Interviewer: The target is a nucleotidyltransferase domain-containing protein from Lachnospiraceae: MTAQVSKIVENDFRKRLERVLYLIESYGIRYSEIGVFGSYARNDYVAASDIDLCIITDYRPGLKVSGSLREDAEELNVDIVWITPDSFQNSDSRFMTNIRKDYRRVA

The starting nanobody, numbered sequentially along its chain: QVQLVESGGGLVQPGRSLRLSCAASGYIPSIFNRAWYRQAPGKQRELVASISGKGNTEYADSVKGRFTISRDNGKNTVYLQMNSLKPEDTAVYYCNVGGFLYWGQGTQVTVSS

A model of the two together, with the target as the first chain:
């Protein structure tokens, strides 16, 4: 992948991340942290990769709000995972351990 | 397009203090995390401290109790107060916004006798 193509993909990632953070703010989501995990956090993504975003909160919104956010995020190729602060900090599951290993806080 | 400008680095003796500043040249939504990273020669860049839009802070274990991150909402500026500096704190310090979104060019901190 050429340096110019990598810059285009990196700029696209930044724009999509910025946009979804604005959406989360506009929905009034209560959260402790928001972070990126997966391929973008590891810097091993390709252009078609979805952004894996976790919202760490005890206050997951109801189905109407969370469903609308998910649909908006899908238009940006962003996959949202809802995690409680307790699970993020204390769970020993392979899934949670892998998220913490890659995790990079954005909000 | 937002630009981040770090300042306040320099050469100091062990045990002394420095205060780093990072000023942004444009609007940054409050939701975006602010952070300081550092990179010593031959080492990977590491998180030093972060502060969320809500004011929640996080610190690397190696700097807890010595470094303090803060922000001035009115000046669109984030600070790193570095007390009790040690030679192992020698690095280029980088300001970061949103984890991935914006990076400064870095300011050198050297702690040497």
């Amino acid at each position: 992948m050429t340096a110019q193509v990598s810059k285009i993909v990196e700029n696209d990632f930044r724009k999509r991340l910025e946009r979804v953070l604005y959406l989360i703010e506009s929905y009034g989501i209560r959260y402790s942290e928001i972070g990126v995990f997966g391929s973008y956090a590891r810097n091993d993504y390709v252009a078609a990769s979805d952004i894996d975003l976790c919202i760490i909160t005890d206050y997951r919104p109801g189905l109407k709000v969370s469903g609308s956010l998910r649909e908006d995020a899908e238009e940006l190729n962003v996959d949202i995972v809802w995690i409680t602060p307790d699970s993020f900090q204390n769970s020993d599951s392979r899934f949670m351990t892998n998220i913490r290993k890659d995790y990079r806080r954005v909000a | 397009q937002v630009q981040l400008v770090e300042s306040g680095g320099g050469l100091v003796q062990p045990g002394r203090s420095l205060r780093l500043s990072c000023a942004a040249s444009g609007y940054i939504p409050s939701i975006f995390n602010r952070a300081w990273y550092r990179q010593a020669p031959g080492k990977q860049r590491e998180l030093v401290a972060s502060i969320s839009g809500k004011g929640n802070t996080e610190y690397a274990d190696s700097v807890k109790g010595r470094f303090t991150i803060s922000r001035d909402n009115g000046k669109n500026t984030v600070y790193l107060q570095m007390n009790s500096l040690k030679p192992e704190d020698t690095a280029v310090y980088y300001c970061n916004v949103g984890g991935f979104l914006y990076w400064g060019q870095g300011t050198q901190v050297t702690v040497s006798s």

Designer: All structures and binding effects here are model predictions, and experiments might show something different.

Interviewer: What does the first trial, Lys54Leu in the binder's CDR2, do?

Designer: It is expected to be a stronger binder and becomes the best design so far. Lysine only grazes the target's Tyr31, whereas leucine rests against both Tyr31 and Ser32. A branched, nonpolar side chain probably suits that aromatic surface better.

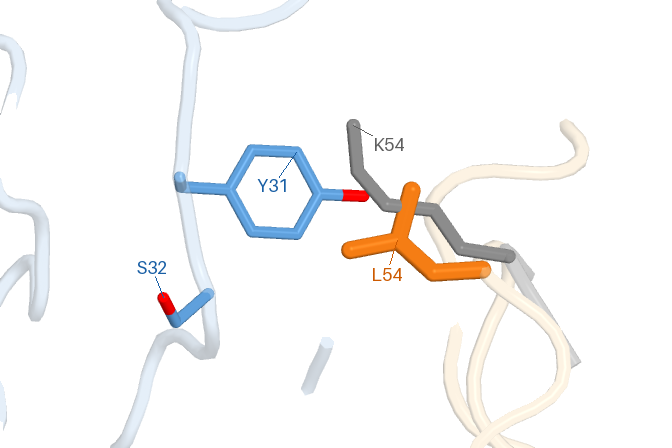
Lys54Leu beside the target's Tyr31 and Ser32, with the old side chain gray, the new one orange and target residues blue. Each close-up shows one of several predicted models, with close polar atoms joined by dashes; the discussion ignores those that don't recur across predictions.

Interviewer: What about adding Pro29Gly + Asn56Asp?

Designer: The pair comes out ahead in the prediction, and both are kept. In CDR1, Gly29 replaces proline's packing against the target's Tyr22 with a backbone hydrogen bond. In CDR2, Asp56 forms a salt bridge with the target's Arg105, where asparagine merely brushed Ser32. The binder's Tyr27 and Ile31 also gain packing. Neither edit can take sole credit.

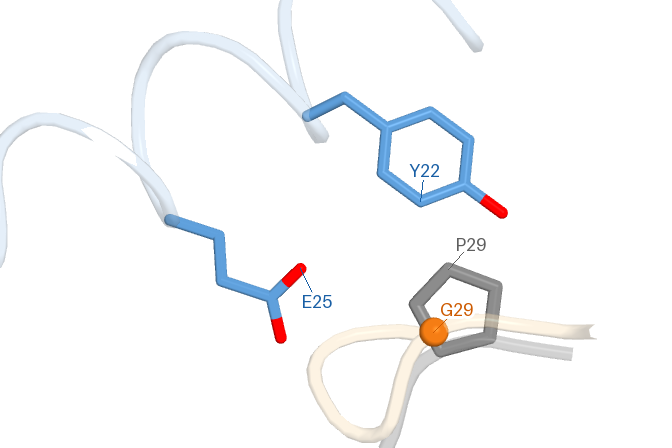
Pro29Gly with the target's Tyr22 and Glu25.

Interviewer: And Tyr27Phe + Gly99Arg, in CDR1 and CDR3?

Designer: That comes out far behind in the prediction, with no reliable bound arrangement to inspect. Tyr27 lay against the target's Tyr22, and Gly99's backbone bonded to its Arg104. Another arginine near Arg104 and Arg105 could bring crowding and repulsion, but the two edits aren't separated.

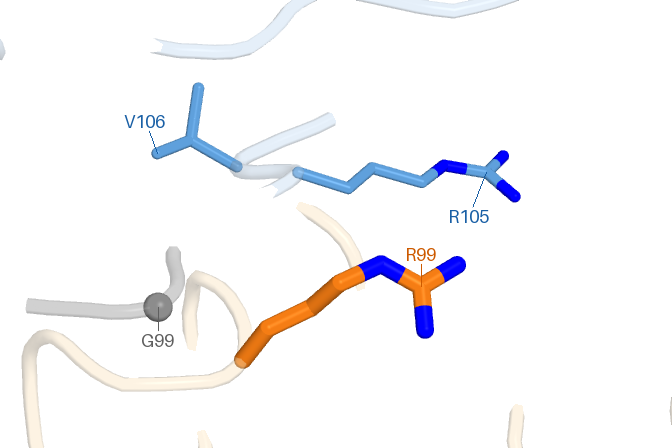
Gly99Arg with the target's Arg105 and Val106.

Interviewer: How does Asp56Phe + Phe100Glu fare?

Designer: It is expected to be a much weaker binder, and its placement is too uncertain to read. It gives up Asp56's salt bridge and the CDR3 ring that nestles among the target's Phe13, Leu17, Val36, Arg104 and Val106. Burying glutamate in that mostly oily pocket is plausibly costly, though either edit could contribute.

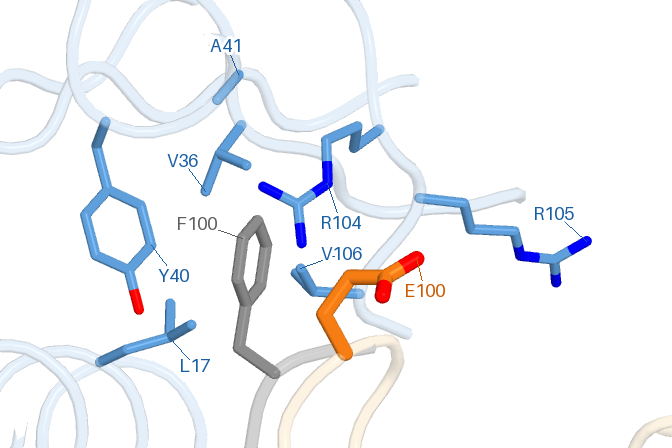
Phe100Glu with the target's Leu17, Val36, Arg104 and Val106.

Interviewer: What happens with Phe32Leu + Asn33Thr in CDR1?

Designer: The prediction puts it far behind. Phe32 covers the target's Glu18, Leu21 and Tyr22, while the smaller leucine hardly reaches Leu21 and Val106. Thr33 keeps the backbone bond to the target's Val106 but loses asparagine's packing on Val106 and Ala107. The binder's Tyr27, Gly29 and Leu54 lose contacts too, suggesting a broad loosening.

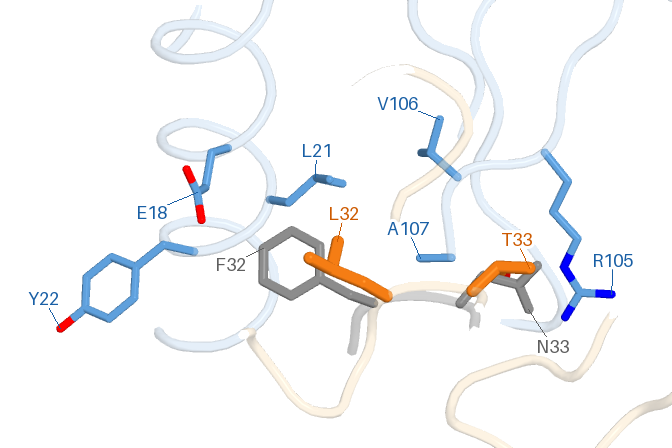
Phe32Leu + Asn33Thr with the target's Glu18, Leu21, Tyr22, Val106 and Ala107.

Interviewer: What does Tyr102Phe change in CDR3?

Designer: It comes out about level in the prediction, so tyrosine stays. Removing the hydroxyl ends a hydrogen bond to the target's Glu18, leaving only a faint touch. That bond apparently adds little, perhaps because water can replace it.

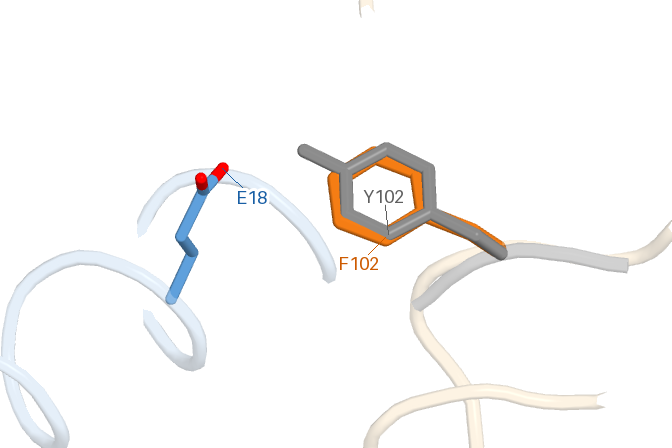
Tyr102Phe with the target's Glu18.

Interviewer: What about Asn33Leu?

Designer: This is expected to be a much stronger binder, and it is now the best design so far. Leucine keeps the backbone bond to Val106 and packs along the target's strand from Arg105 to Ala107. The binder's Ser30 gains a backbone bond to Glu25, and its Ile31 reaches Ala107. Nonpolar packing seems to seat CDR1 better, outweighing the loss of Asp56's salt bridge and Gly99's bond to Arg104.

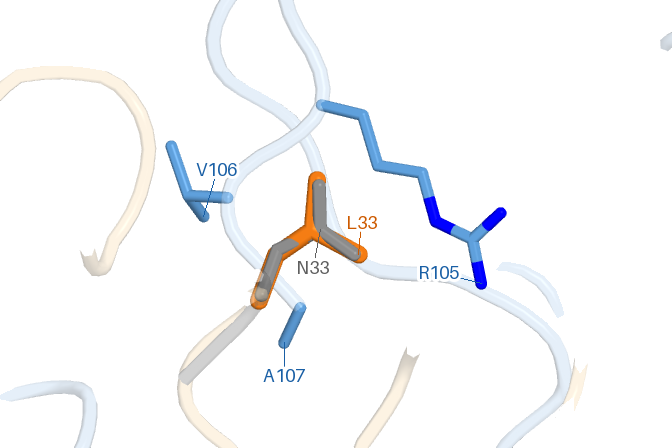
Asn33Leu with the target's Arg105, Val106 and Ala107.

Interviewer: From that design, how does Tyr27Asp do?

Designer: It comes out behind in the prediction. Tyrosine leans on the target's Tyr22 and now hydrogen-bonds to its Glu25. Short aspartate scarcely reaches Tyr22, and its charge may be unwelcome near Glu25. The binder's Ile31 also slips off Ala107, and new CDR3 contacts don't compensate.

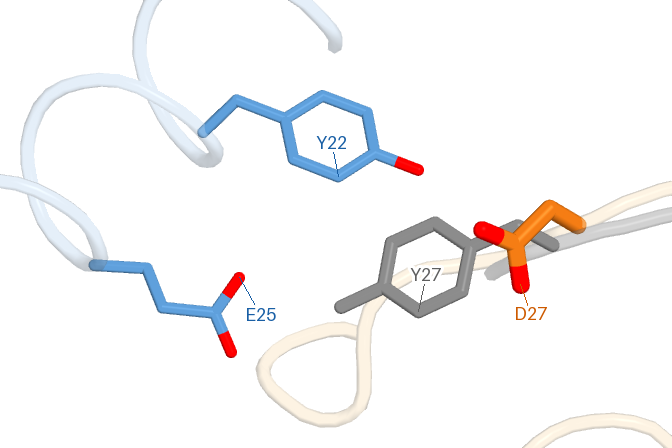
Tyr27Asp with the target's Tyr22 and Glu25.

Interviewer: And Ser52Asp in CDR2?

Designer: A much weaker binder is expected. Aspartate turns serine's glancing contact with the target's Arg105 into a salt bridge, and the binder's Phe100 gains Tyr40. But in CDR1, Ile31 loses its packing on Ala107, Phe32 on Tyr22 and Leu33 on Val106. The bridge seems to come at that loop's expense.

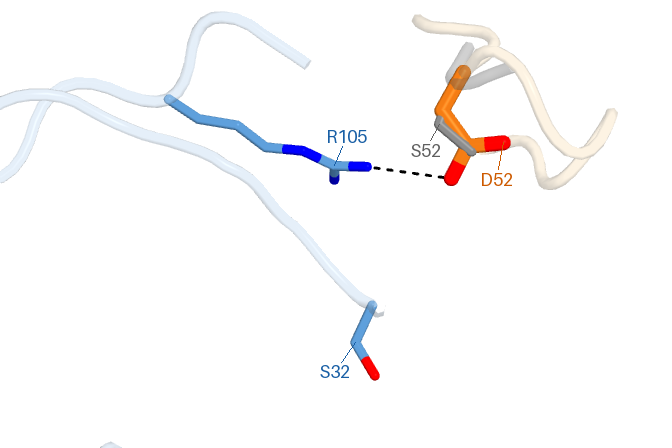
Ser52Asp with the target's Ser32 and Arg105.

Interviewer: What comes of Gly29Ile?

Designer: It falls far behind in the prediction. Isoleucine packs against the target's Tyr22, but glycine's backbone bond to that residue disappears. The binder's Ser30 loses its backbone bond to Glu25, and its Ile31 leaves Glu25 and Ala107. A side chain here may disturb the loop's fit against the helix.

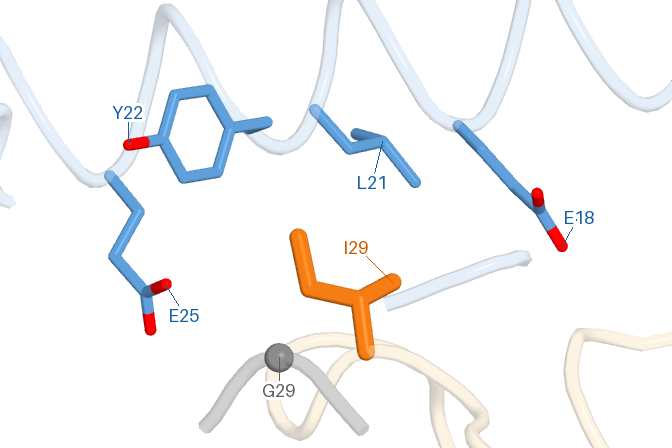
Gly29Ile with the target's Glu18, Leu21, Tyr22 and Glu25.

Interviewer: How about Phe100Trp?

Designer: The prediction has it roughly even, so phenylalanine remains. Tryptophan keeps the same pocket partners and adds the target's Arg14 and Ala41. The pocket evidently accepts a larger ring, but the added contacts bring no clear predicted gain.

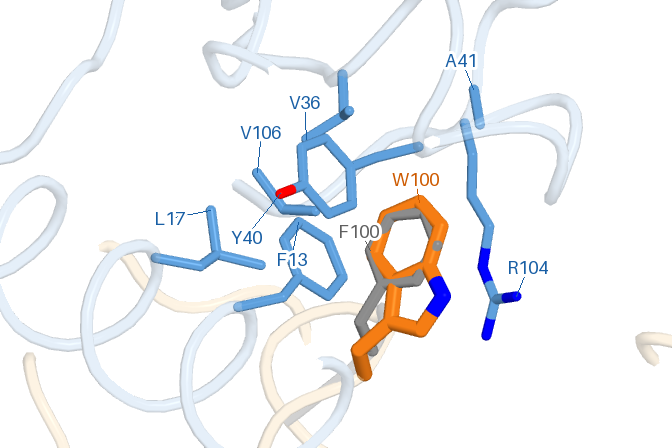
Phe100Trp with the target's Phe13, Leu17, Val36, Ala41, Arg104 and Val106.

Interviewer: What does Gly53Asp do in CDR2?

Designer: It is expected to be a weaker binder. Aspartate hydrogen-bonds to the target's Tyr31, which glycine only skims, while the binder's Ile31 loses Ala107. The new bond may not repay that loss and the cost of taking water from a charged group.

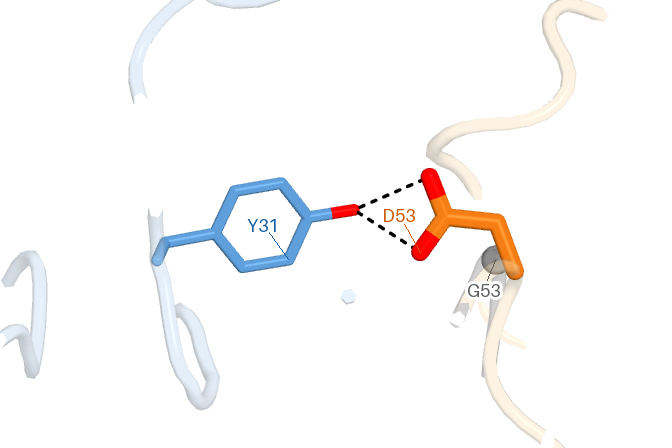
Gly53Asp with the target's Tyr31.

Interviewer: And Leu33Gln?

Designer: That comes out far behind in the prediction. Glutamine keeps the backbone bond to the target's Val106 but packs only on Arg105. Asp56's salt bridge and Gly99's backbone bond return, while Ser30's backbone bond and Ile31's contact with Ala107 go. This largely reverses leucine's changes, supporting a nonpolar preference here.

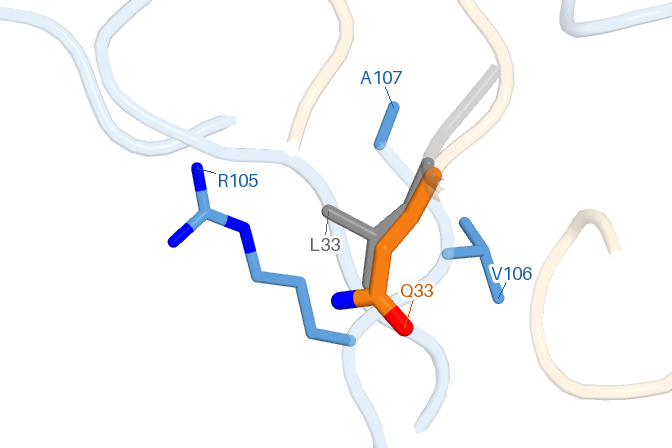
Leu33Gln with the target's Arg105, Val106 and Ala107.

Interviewer: How does Tyr27Phe + Gly99Asp turn out?

Designer: We expect a weaker binder. Phe27 still lies against the target's Tyr22 but cannot hydrogen-bond to Glu25. Asp99 makes a salt bridge with the target's Arg104, which glycine now only brushes, and the binder's Ile31 loses Ala107. Both Gly99 substitutions come paired with Tyr27Phe, so the blame stays unassigned.

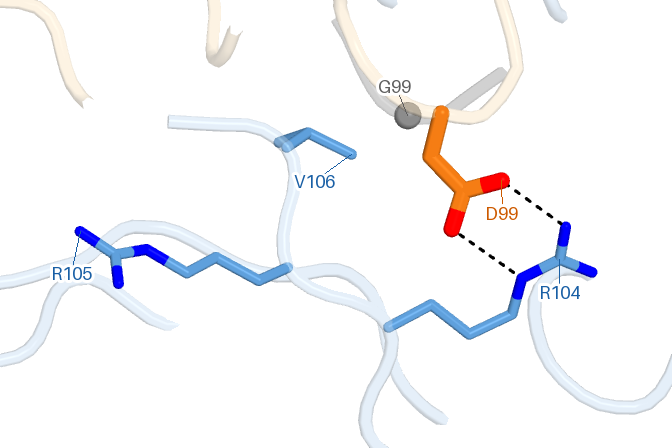
Gly99Asp with the target's Arg104, Arg105 and Val106.

Interviewer: What about the binder's Ile31Val?

Designer: In the prediction it comes out behind. Valine, one carbon smaller, still meets the target's Leu21, Glu25 and Tyr31 but no longer Ile24 or Ala107. Isoleucine's extra reach probably lets it span the gap between helix and strand.

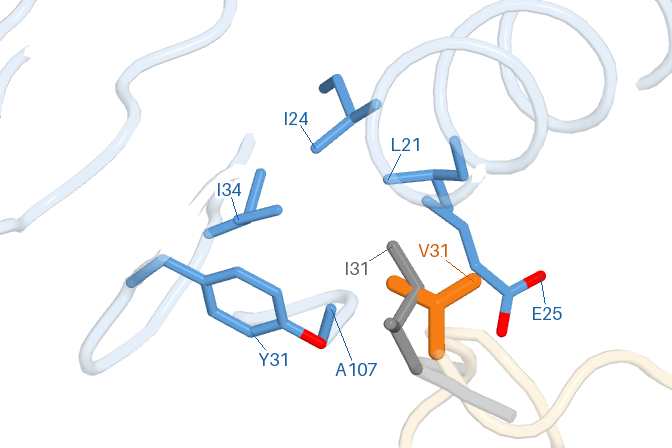
Ile31Val with the target's Leu21, Ile24, Glu25, Tyr31 and Ala107.

Interviewer: What happens with Gly29Ala?

Designer: It is expected to be a weaker binder. Alanine trades the backbone bond to the target's Tyr22 for packing. The binder's Ile31 gains a backbone bond to Glu25 but loses Ala107, so even a methyl group seems to shift the loop.

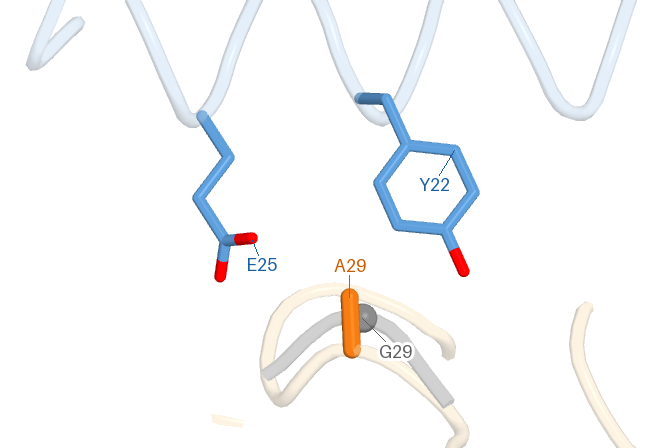
Gly29Ala with the target's Tyr22 and Glu25.

Interviewer: And Gly29Phe?

Designer: The prediction places it far behind. The ring packs on the target's Tyr22, but the backbone bonds from the binder's positions 29 and 30 go, along with Ile31's contact with Ala107. As with isoleucine, bulk appears to raise the cost.

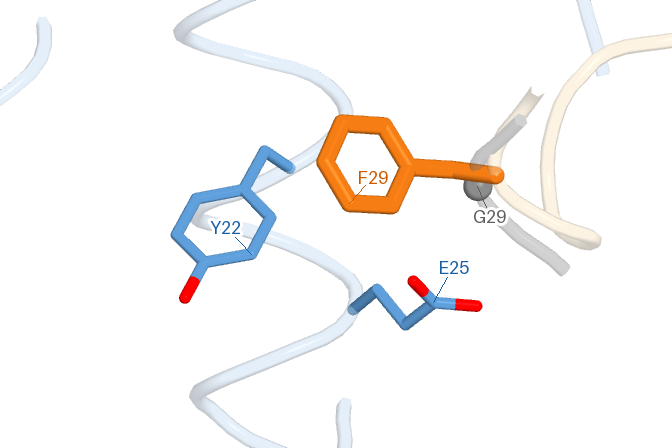
Gly29Phe with the target's Tyr22 and Glu25.

Interviewer: How does Gly29Ser fare?

Designer: It comes out behind in the prediction. Serine packs on the target's Tyr22 and hydrogen-bonds to Glu25, but glycine's backbone bond is lost, the binder's Ser30 loses its bonds to Glu25, and Ile31 leaves Ala107. Glycine's small size or backbone freedom may be what this loop needs.

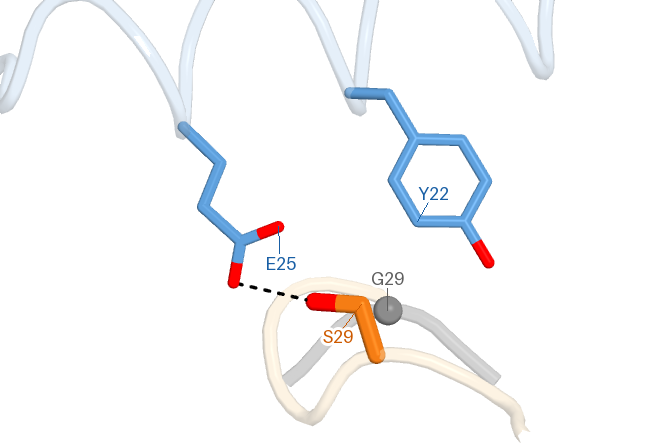
Gly29Ser with the target's Tyr22 and Glu25.

Interviewer: Which design is best overall?

Designer: The one carrying Pro29Gly + Asn33Leu + Lys54Leu + Asn56Asp. It is expected to be a much stronger binder than the start, and its interface is modelled with confidence: QVQLVESGGGLVQPGRSLRLSCAASGYIGSIFLRAWYRQAPGKQRELVASISGLGDTEYADSVKGRFTISRDNGKNTVYLQMNSLKPEDTAVYYCNVGGFLYWGQGTQVTVSS

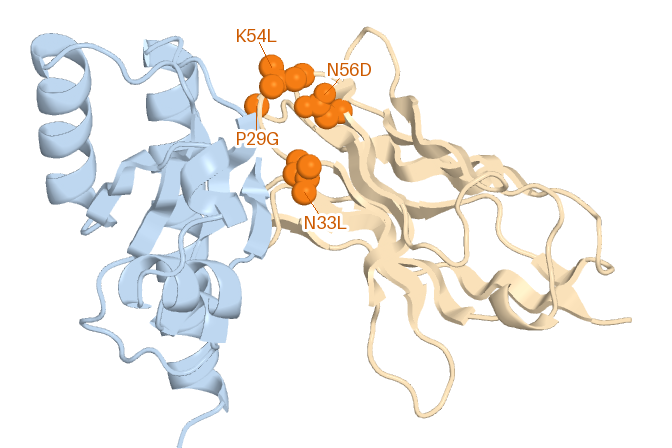
The whole final complex, target pale blue and binder pale orange, with side chains that differ from the start as orange spheres.

Interviewer: So what does this target want from a binder?

Designer: The predictions favor a closely fitted CDR1. That means tyrosine at 27 and glycine at 29 against the target's Tyr22, Ser30 bonded to its Glu25, isoleucine at 31 reaching Ile24 and Ala107, and leucine at 33 along Arg105 to Ala107. Phe32 covers the target's helix, though it is only changed as part of a pair.

Elsewhere they favor leucine at 54 against the target's Tyr31 and an aromatic ring at 100, phenylalanine or tryptophan, in the pocket around Phe13, Leu17 and Val36. The binder's Leu101 lies beside it, untested, and the hydroxyl at 102 looks optional. Asp56 is retained without its salt bridge, so its own value is unclear.

They disfavor side chains at 29, especially bulky ones, a smaller residue at 31, polar ones at 33, and aspartate at 27, 52 or 53. A new salt bridge or hydrogen bond appears to be a poor trade here when it costs CDR1 its packing.